The target was an EthD domain-containing protein from Alphaproteobacteria, with this sequence: MIKMSFAVYRRPDLTQEQFLDHWFNIHAPIAKKYAKALRIRRYVQLHGGDYEAARQMTQSRGCQPPHDGVVEIWWDSEEDRLAGAASPEGQEGGRLLQADELNFCDMSRSSVMFGVERVIIDELDG

Its binding site was mostly helical, and the starting design against it was an 89-residue minibinder: NSSIYDAKVALELVRIILEDLEDKGKSEIRKYRDSLKDILERGIDNAGDDEKKKKKKAIKILEAIEEAEKKDDDDDLVDELLDILDEAQ

Co-folded model of the target and the binder:
């Protein structure tokens, strides 16, 4: 599997609540509609909050200001990701997702990466 | 950036939201009025010269949302907006 991790800052004119609301209630339906065409196997929004730990770690380590959220998307392979993106319906989904980012994201501060997960510890099942 | 967001995009986003509301419950549109207005206003502001019909449709939808807000009555709004989207203009 290949994974995209997109760390997103909100538009400076939005509150955190407005950003998270648009992302979950408006942006996510677009992703859901086109997920099959884009060959997405998993789509997760990590919603940021006002956590003391984030403030403390940012200060103590000299990090950039905390981003407001992370979207994480999984595909079976890079070949599947490219095939989905190139399909006619996938191209439409990609276009609409990118356009909608203008409604709530500050892309100039945001950062995207692709990679492969290497699980070291997994004690989540019970 | 603004070149990728025009009246066509705004109308397509509104349709996706309205169709999702058909599944979630049409009365939930009250939570979306401000977001729908913002989406439409951006599409209207960015409408290309070749988008006069789509711009007029976006304005009509925006006016319907504003009228529903003024009356505090959203009971038929999802269906009304979908009807406007489906008009052959």
């Amino acid at each position: 599997m290949i994974k995209m991790s997109f760390a997103v800052y909100r538009r400076p004119d939005l509150t955190q609540e407005q950003f998270l609301d648009h992302w979950f209630n408006i942006h996510a339906p677009i992703a859901k509609k086109y997920a099959k065409a884009l060959r997405i196997r998993r789509y997760v929004q990590l919603h940021g909050g006002d956590y003391e730990a984030a403030r403390q770690m940012t200060q103590s380590r000299g990090c950039q200001p905390p981003h407001d959220g992370v979207v994480e998307i999984w595909w079976d392979s890079e070949e599947d990701r490219l095939a989905g993106a190139a399909s006619p319906e996938g191209q439409e989904g990609g276009r609409l997702l990118q356009a909608d980012e203008l409604n709530f994201c500050d892309m100039s501060r945001s950062s995207v990466m692709f990679g492969v997960e290497r699980v070291i510890i997994d004690e989540l099942d019970g | 950036n603004s070149s990728i967001y025009d009246a066509k995009v705004a109308l397509e986003l509104v349709r996706i939201i309205l169709e999702d509301l058909e599944d979630k419950g049409k009365s939930e549109i009250r939570k979306y009025r401000d977001s729908l207005k913002d989406i439409l206003e951006r599409g209207i502001d960015n409408a290309g010269d070749d988008e006069k019909k789509k711009k007029k449709k976006a304005i009509k939808i925006l006016e319907a949302i504003e009228e529903a807000e003024k009356k505090d009555d959203d009971d038929d709004l999802v269906d009304e907006l979908l009807d406007i989207l489906d008009e052959a203009q």

One side of the site included target I26, P29, I30 and K33, and the other ran from target E92 to N103, with target R11 contributed by a loop. The binder met it with its N-terminal loop, its first helix, and Y32 and R42 of its second helix. All structures and outcomes here were predicted by computer, and none was measured in an experiment. Below, residues belong to the binder unless labelled as the target's.

Y5W+E12Q was predicted to be deleterious relative to the start. In the loop, Y5 had rested on target A99, L102 and N103 and hydrogen-bonded to the last, whereas tryptophan lay against target D100 and N103 without that bond. On the first helix, Q12 replaced a salt bridge to target R95 with a hydrogen bond to target E92.

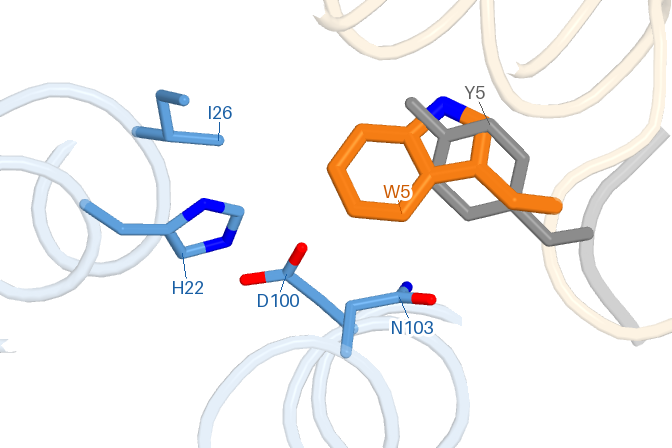
Y5W is shown with the old binder laid onto the new pose, the old side chain gray, the new one orange, and target H22, I26, D100 and N103 blue. Here and below, any dashes link polar atoms that lie close in one sampled model; the discussion ignores those that don't recur across predictions.

L13V+D20I+K24L+Y32F also lowered predicted affinity. The shorter V13 kept target I30 but no longer reached target L96 or D100, and I20 gave up a salt bridge to target K32. F32 lost target I26, and L24 lost a glancing contact with target N25.

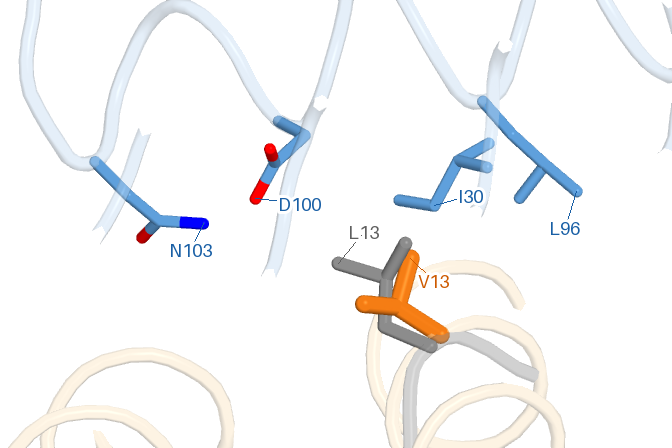
L13V is shown with target I30, L96, D100 and N103.

N1Y+Y5L was strongly disfavored by the calculation, which could not place the binder reliably. N1 had made no lasting contact, so the loss of the Y5 ring and its hydrogen bond was the likelier cause.

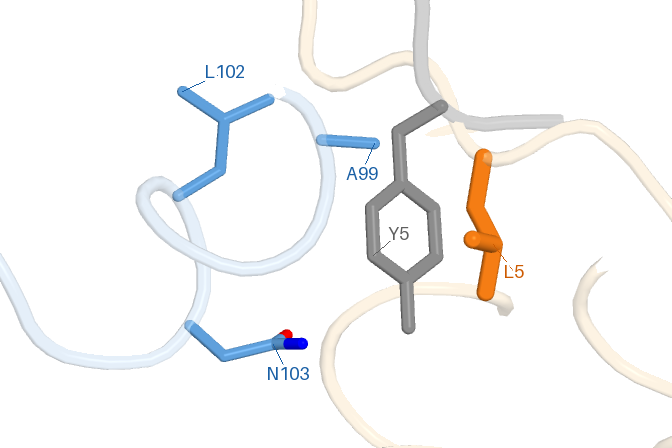
Y5L is laid onto the earlier design's pose beside target A99, L102 and N103.

E12F+D20L gave a far poorer predicted binder, again without a trustworthy pose. Both mutations put hydrophobic groups in place of acids, removing the partners of target R95 and K32.

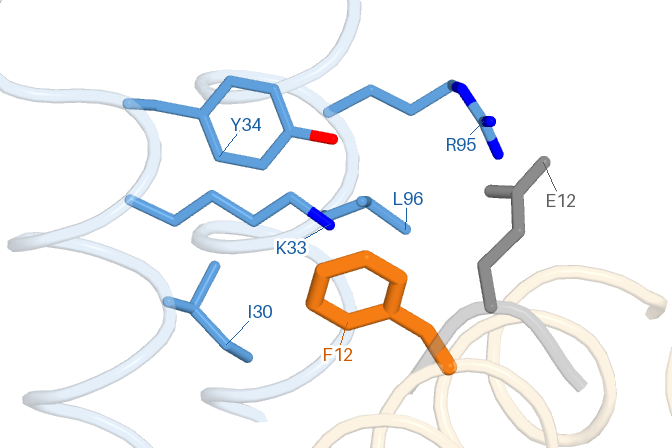
E12F is shown with target I30, K33, Y34, R95 and L96.

L13I was predicted to be beneficial and became the best design so far. Isoleucine kept target I30 and D100 while releasing target L96. Elsewhere, I17 gained target P29 and I39 gained target H22 and I26, although Y5 lost target L102. Moving the side chain's branch nearer the backbone may have let both helices settle differently against the site.

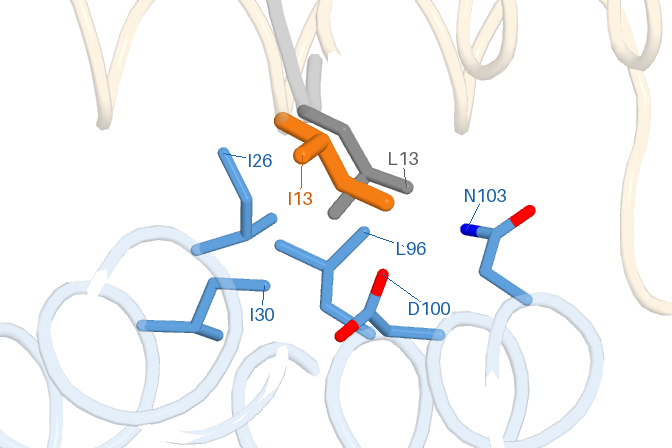
L13I is shown with target I26, I30, L96, D100 and N103.

Added to that design, Y5G+V9K+D20T+R42L sharply lowered predicted affinity. No reliable complex emerged. The mutations removed both side chains that hydrogen-bonded to target N103 and put a charge where V9 had met the nonpolar target L96 and A99, either of which could have been costly.

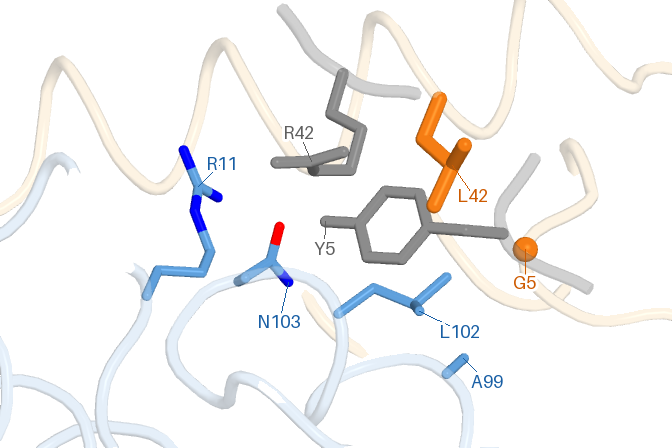
R42L and Y5G are shown with target R11, A99, L102 and N103.

K8Q+D20V+Y32Q+I39N was predicted to be highly deleterious, and its pose was uncertain. Y32 and I39 had both leaned on target I26, a hydrophobic partner poorly suited to amides. Any relief from removing the positive K8 near target R95 was evidently insufficient.

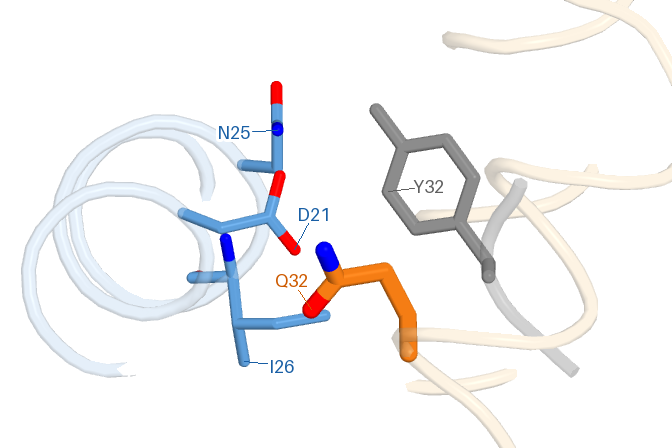
Y32Q is laid onto the earlier design's pose beside target D21, N25 and I26.

E12Q+I17V was favored by the calculation and was carried forward. Q12 stayed on target L96 and hydrogen-bonded to target R95, giving up the salt bridge but also the like charge near target E92. The smaller V17 held target I26 and let go of target P29, while Y5 regained target L102. Neither mutation could be credited separately.

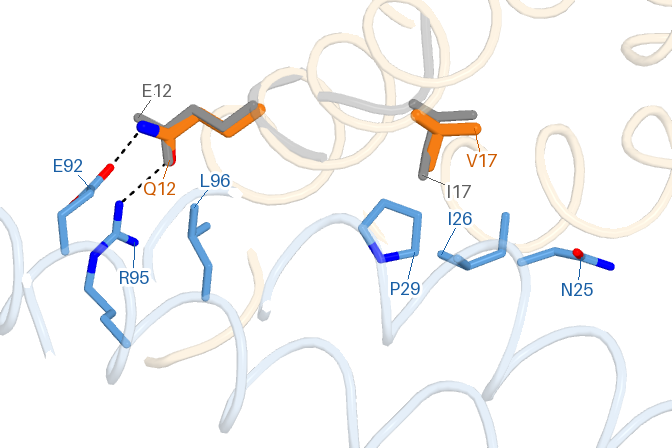
E12Q and I17V are shown with target N25, I26, P29, E92, R95 and L96.

Q12E+D20H+S35G+I39V raised predicted affinity again, becoming the best design so far. Glutamate restored the salt bridge to target R95, while H20 stayed on target P29 without the bridge to target K32. On the second helix, G35 and V39 only grazed the target, and Y32 lost both target I26 and a hydrogen bond to target N25. L36 now rested on target I26, perhaps because its smaller neighbors made room.

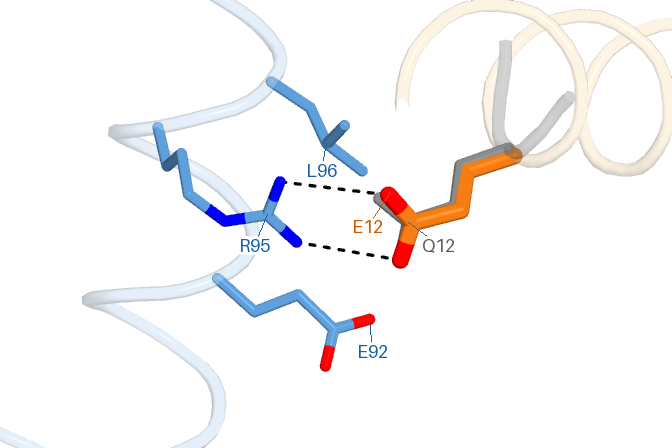
Q12E is shown with target E92, R95 and L96.

N1E+I13N made that design a much poorer predicted binder, with no dependable pose. N1 had merely brushed target L102, whereas I13 had sat against target I30 and D100. A polar amide in that packed position was the more plausible problem.

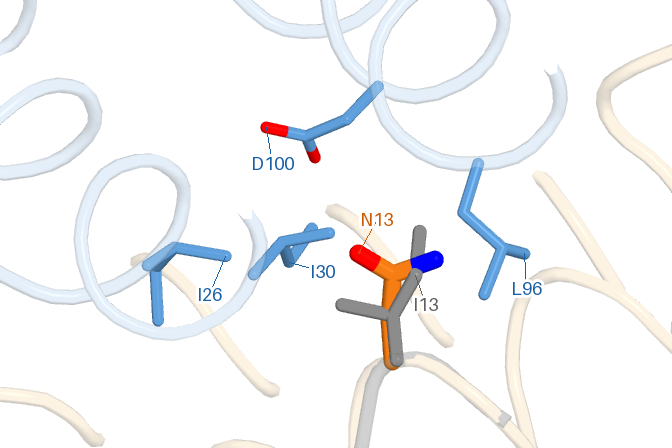
I13N is laid onto the earlier design's pose beside target I26, I30, L96 and D100.

With Y5F+V9L+E12Q+R42H, predicted affinity was lower. Lacking the hydroxyl, F5 made no hydrogen bond to target N103. H42 still bonded to that residue, but not to the backbone of target L102. L9 only skimmed target L96 and A99, and Q12 this time made no bond to target R95.

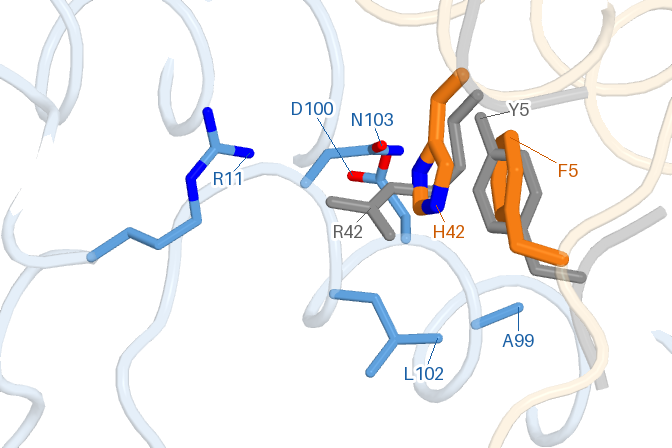
Y5F and R42H are shown with target R11, A99, D100, L102 and N103.

The calculation strongly disfavored Y32A+L36M. Y32 had lain against target N25 and L36 against target I26, but their replacements made only faint contact, suggesting that the second helix had lost much of its footing.

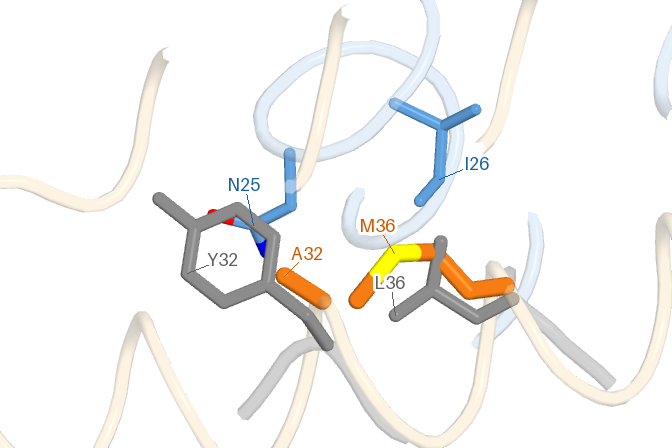
Y32A and L36M are shown with target N25 and I26.

V17M+L36K was predicted to be very deleterious, and the binder could not be positioned with confidence. Both original residues had contacted target I26, one from each helix. Methionine may have crowded that spot, and lysine's charge would suit it poorly.

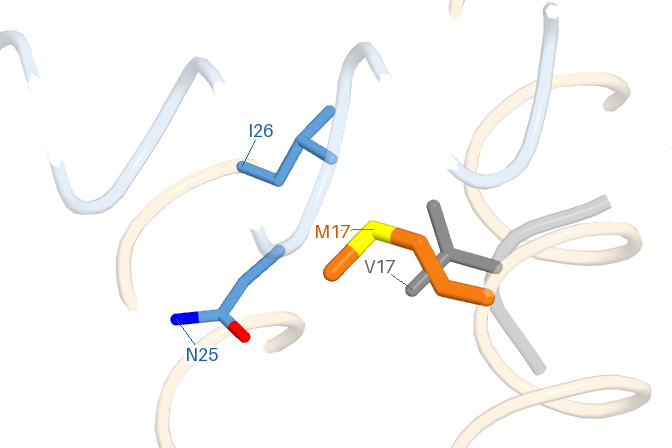
V17M is shown with target N25 and I26.

Predicted affinity was far lower for Y5L+E19N+L36F+R42L. The two leucines kept some packing, L5 on target A99 and L42 on target L102, but the hydrogen bonds from both positions vanished. N19 lost the salt bridge to target K33, while F36 remained on target I26. The lost polar contacts offered the simplest explanation.

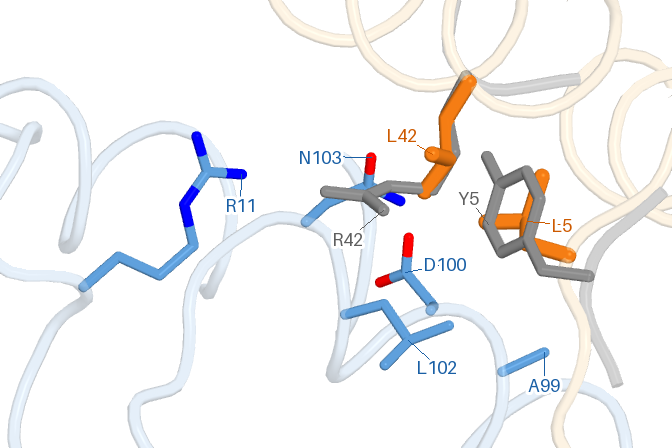
Y5L and R42L are shown with target R11, A99, D100, L102 and N103.

V9T+I44M produced a far poorer predicted binder. Threonine, similar to valine in shape but polar, hydrogen-bonded to target R95 instead of resting on target L96, and I4, Y5 and R42 all lost their packing against target L102. Position 44 had no lasting target contact in either form, which pointed toward V9T, though an effect of methionine on the binder's fold remained possible.

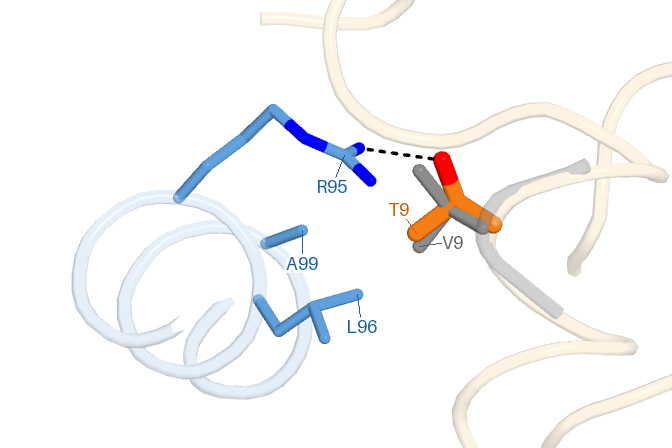
V9T is shown with target R95, L96 and A99.

S27D was predicted to be neutral and was not kept. Neither serine nor aspartate at this second-helix position engaged the target consistently.

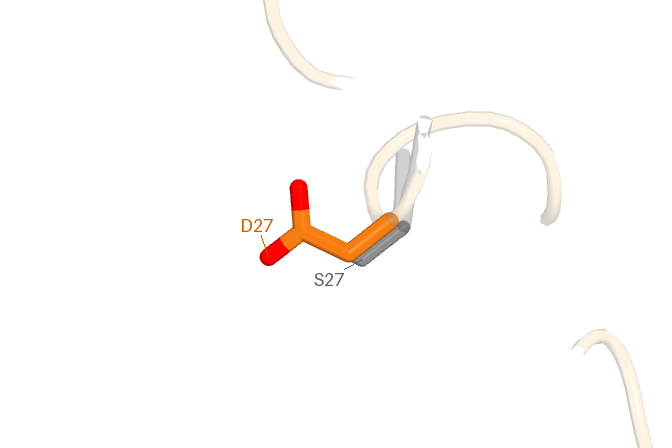
S27D is shown with no target residue close enough to be drawn.

I16M+K31L+Y32Q+R42A was heavily disfavored by the calculation and left the pose unresolved. I16 had nestled among target P29, I30 and K33, while Y32 and, marginally, K31 had met target N25. Alanine also could not supply the hydrogen bonds of R42, so several parts of the interface were altered at once.

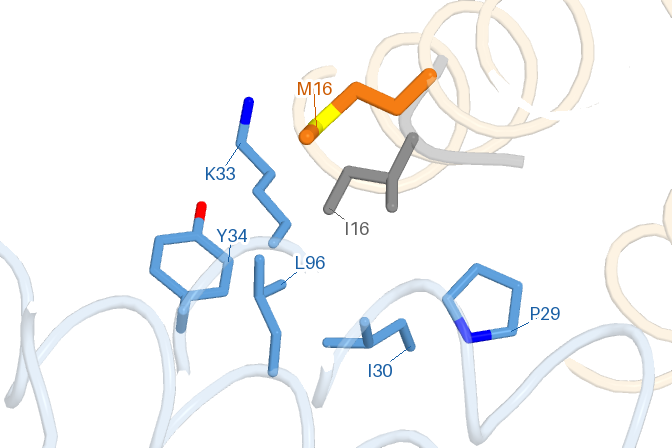
I16M is laid onto the earlier design's pose beside target P29, I30, K33, Y34 and L96.

Y32W alone lowered predicted affinity. Tryptophan gave up tyrosine's packing against target N25 and only grazed target I26, so the larger ring apparently fitted less well.

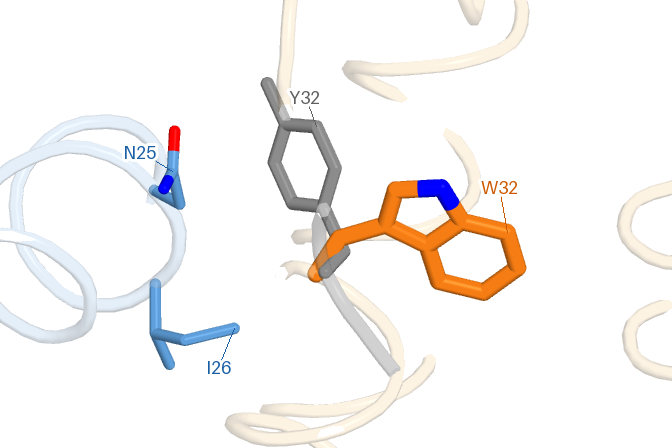
Y32W is shown with target N25 and I26.

V9W+E12Q+L36F+R42K was predicted to be strongly deleterious. W9 spread across target R95, L96 and A99, and F36 kept target I26, but Q12 lost the salt bridge. K42 bonded to the backbone of target N103 rather than that of target L102, Y5 lost its hydrogen bond, and I16 left target P29. The added bulk may have displaced these neighboring contacts.

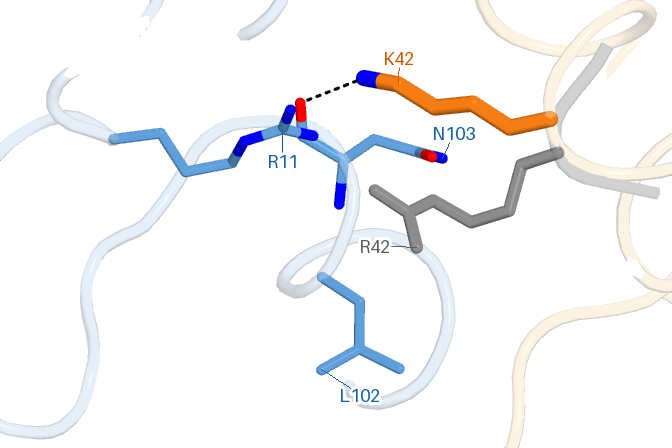
R42K is shown with target R11, L102 and N103.

The best design overall carried L13I+I17V+D20H+S35G+I39V, with position 12 back at glutamate. It was a far better predicted binder than the start, with a confidently modelled interface and this sequence: NSSIYDAKVALEIVRIVLEHLEDKGKSEIRKYRDGLKDVLERGIDNAGDDEKKKKKKAIKILEAIEEAEKKDDDDDLVDELLDILDEAQ

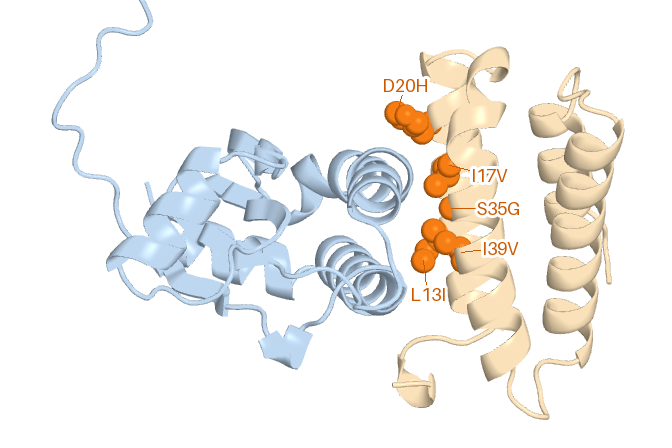
The whole final complex is shown with the target pale blue, the binder pale orange, and the side chains that differ from the start as orange spheres.

Against this target, the predictions favor a center of compact, branched hydrophobic side chains: V9 on target L96, I13 and I16 around target I30, and V17 and L36 on target I26. Single mutations support isoleucine over leucine at 13, and tyrosine over tryptophan at 32, beside target N25. The other preferences are inferred from combined mutations, including H20 on target P29 and small residues at 35 and 39.

Around that center, the predictions favor Y5 and R42 hydrogen-bonding to target N103, with R42 also reaching the backbone of target L102. They also favor E19 opposite target K33, and glutamate or possibly glutamine at 12 facing target R95. They argue against polar or charged residues at 9, 13 and 36, against extra bulk at 9, 32 and 36, and against replacing Y5 or R42, even with close chemical relatives.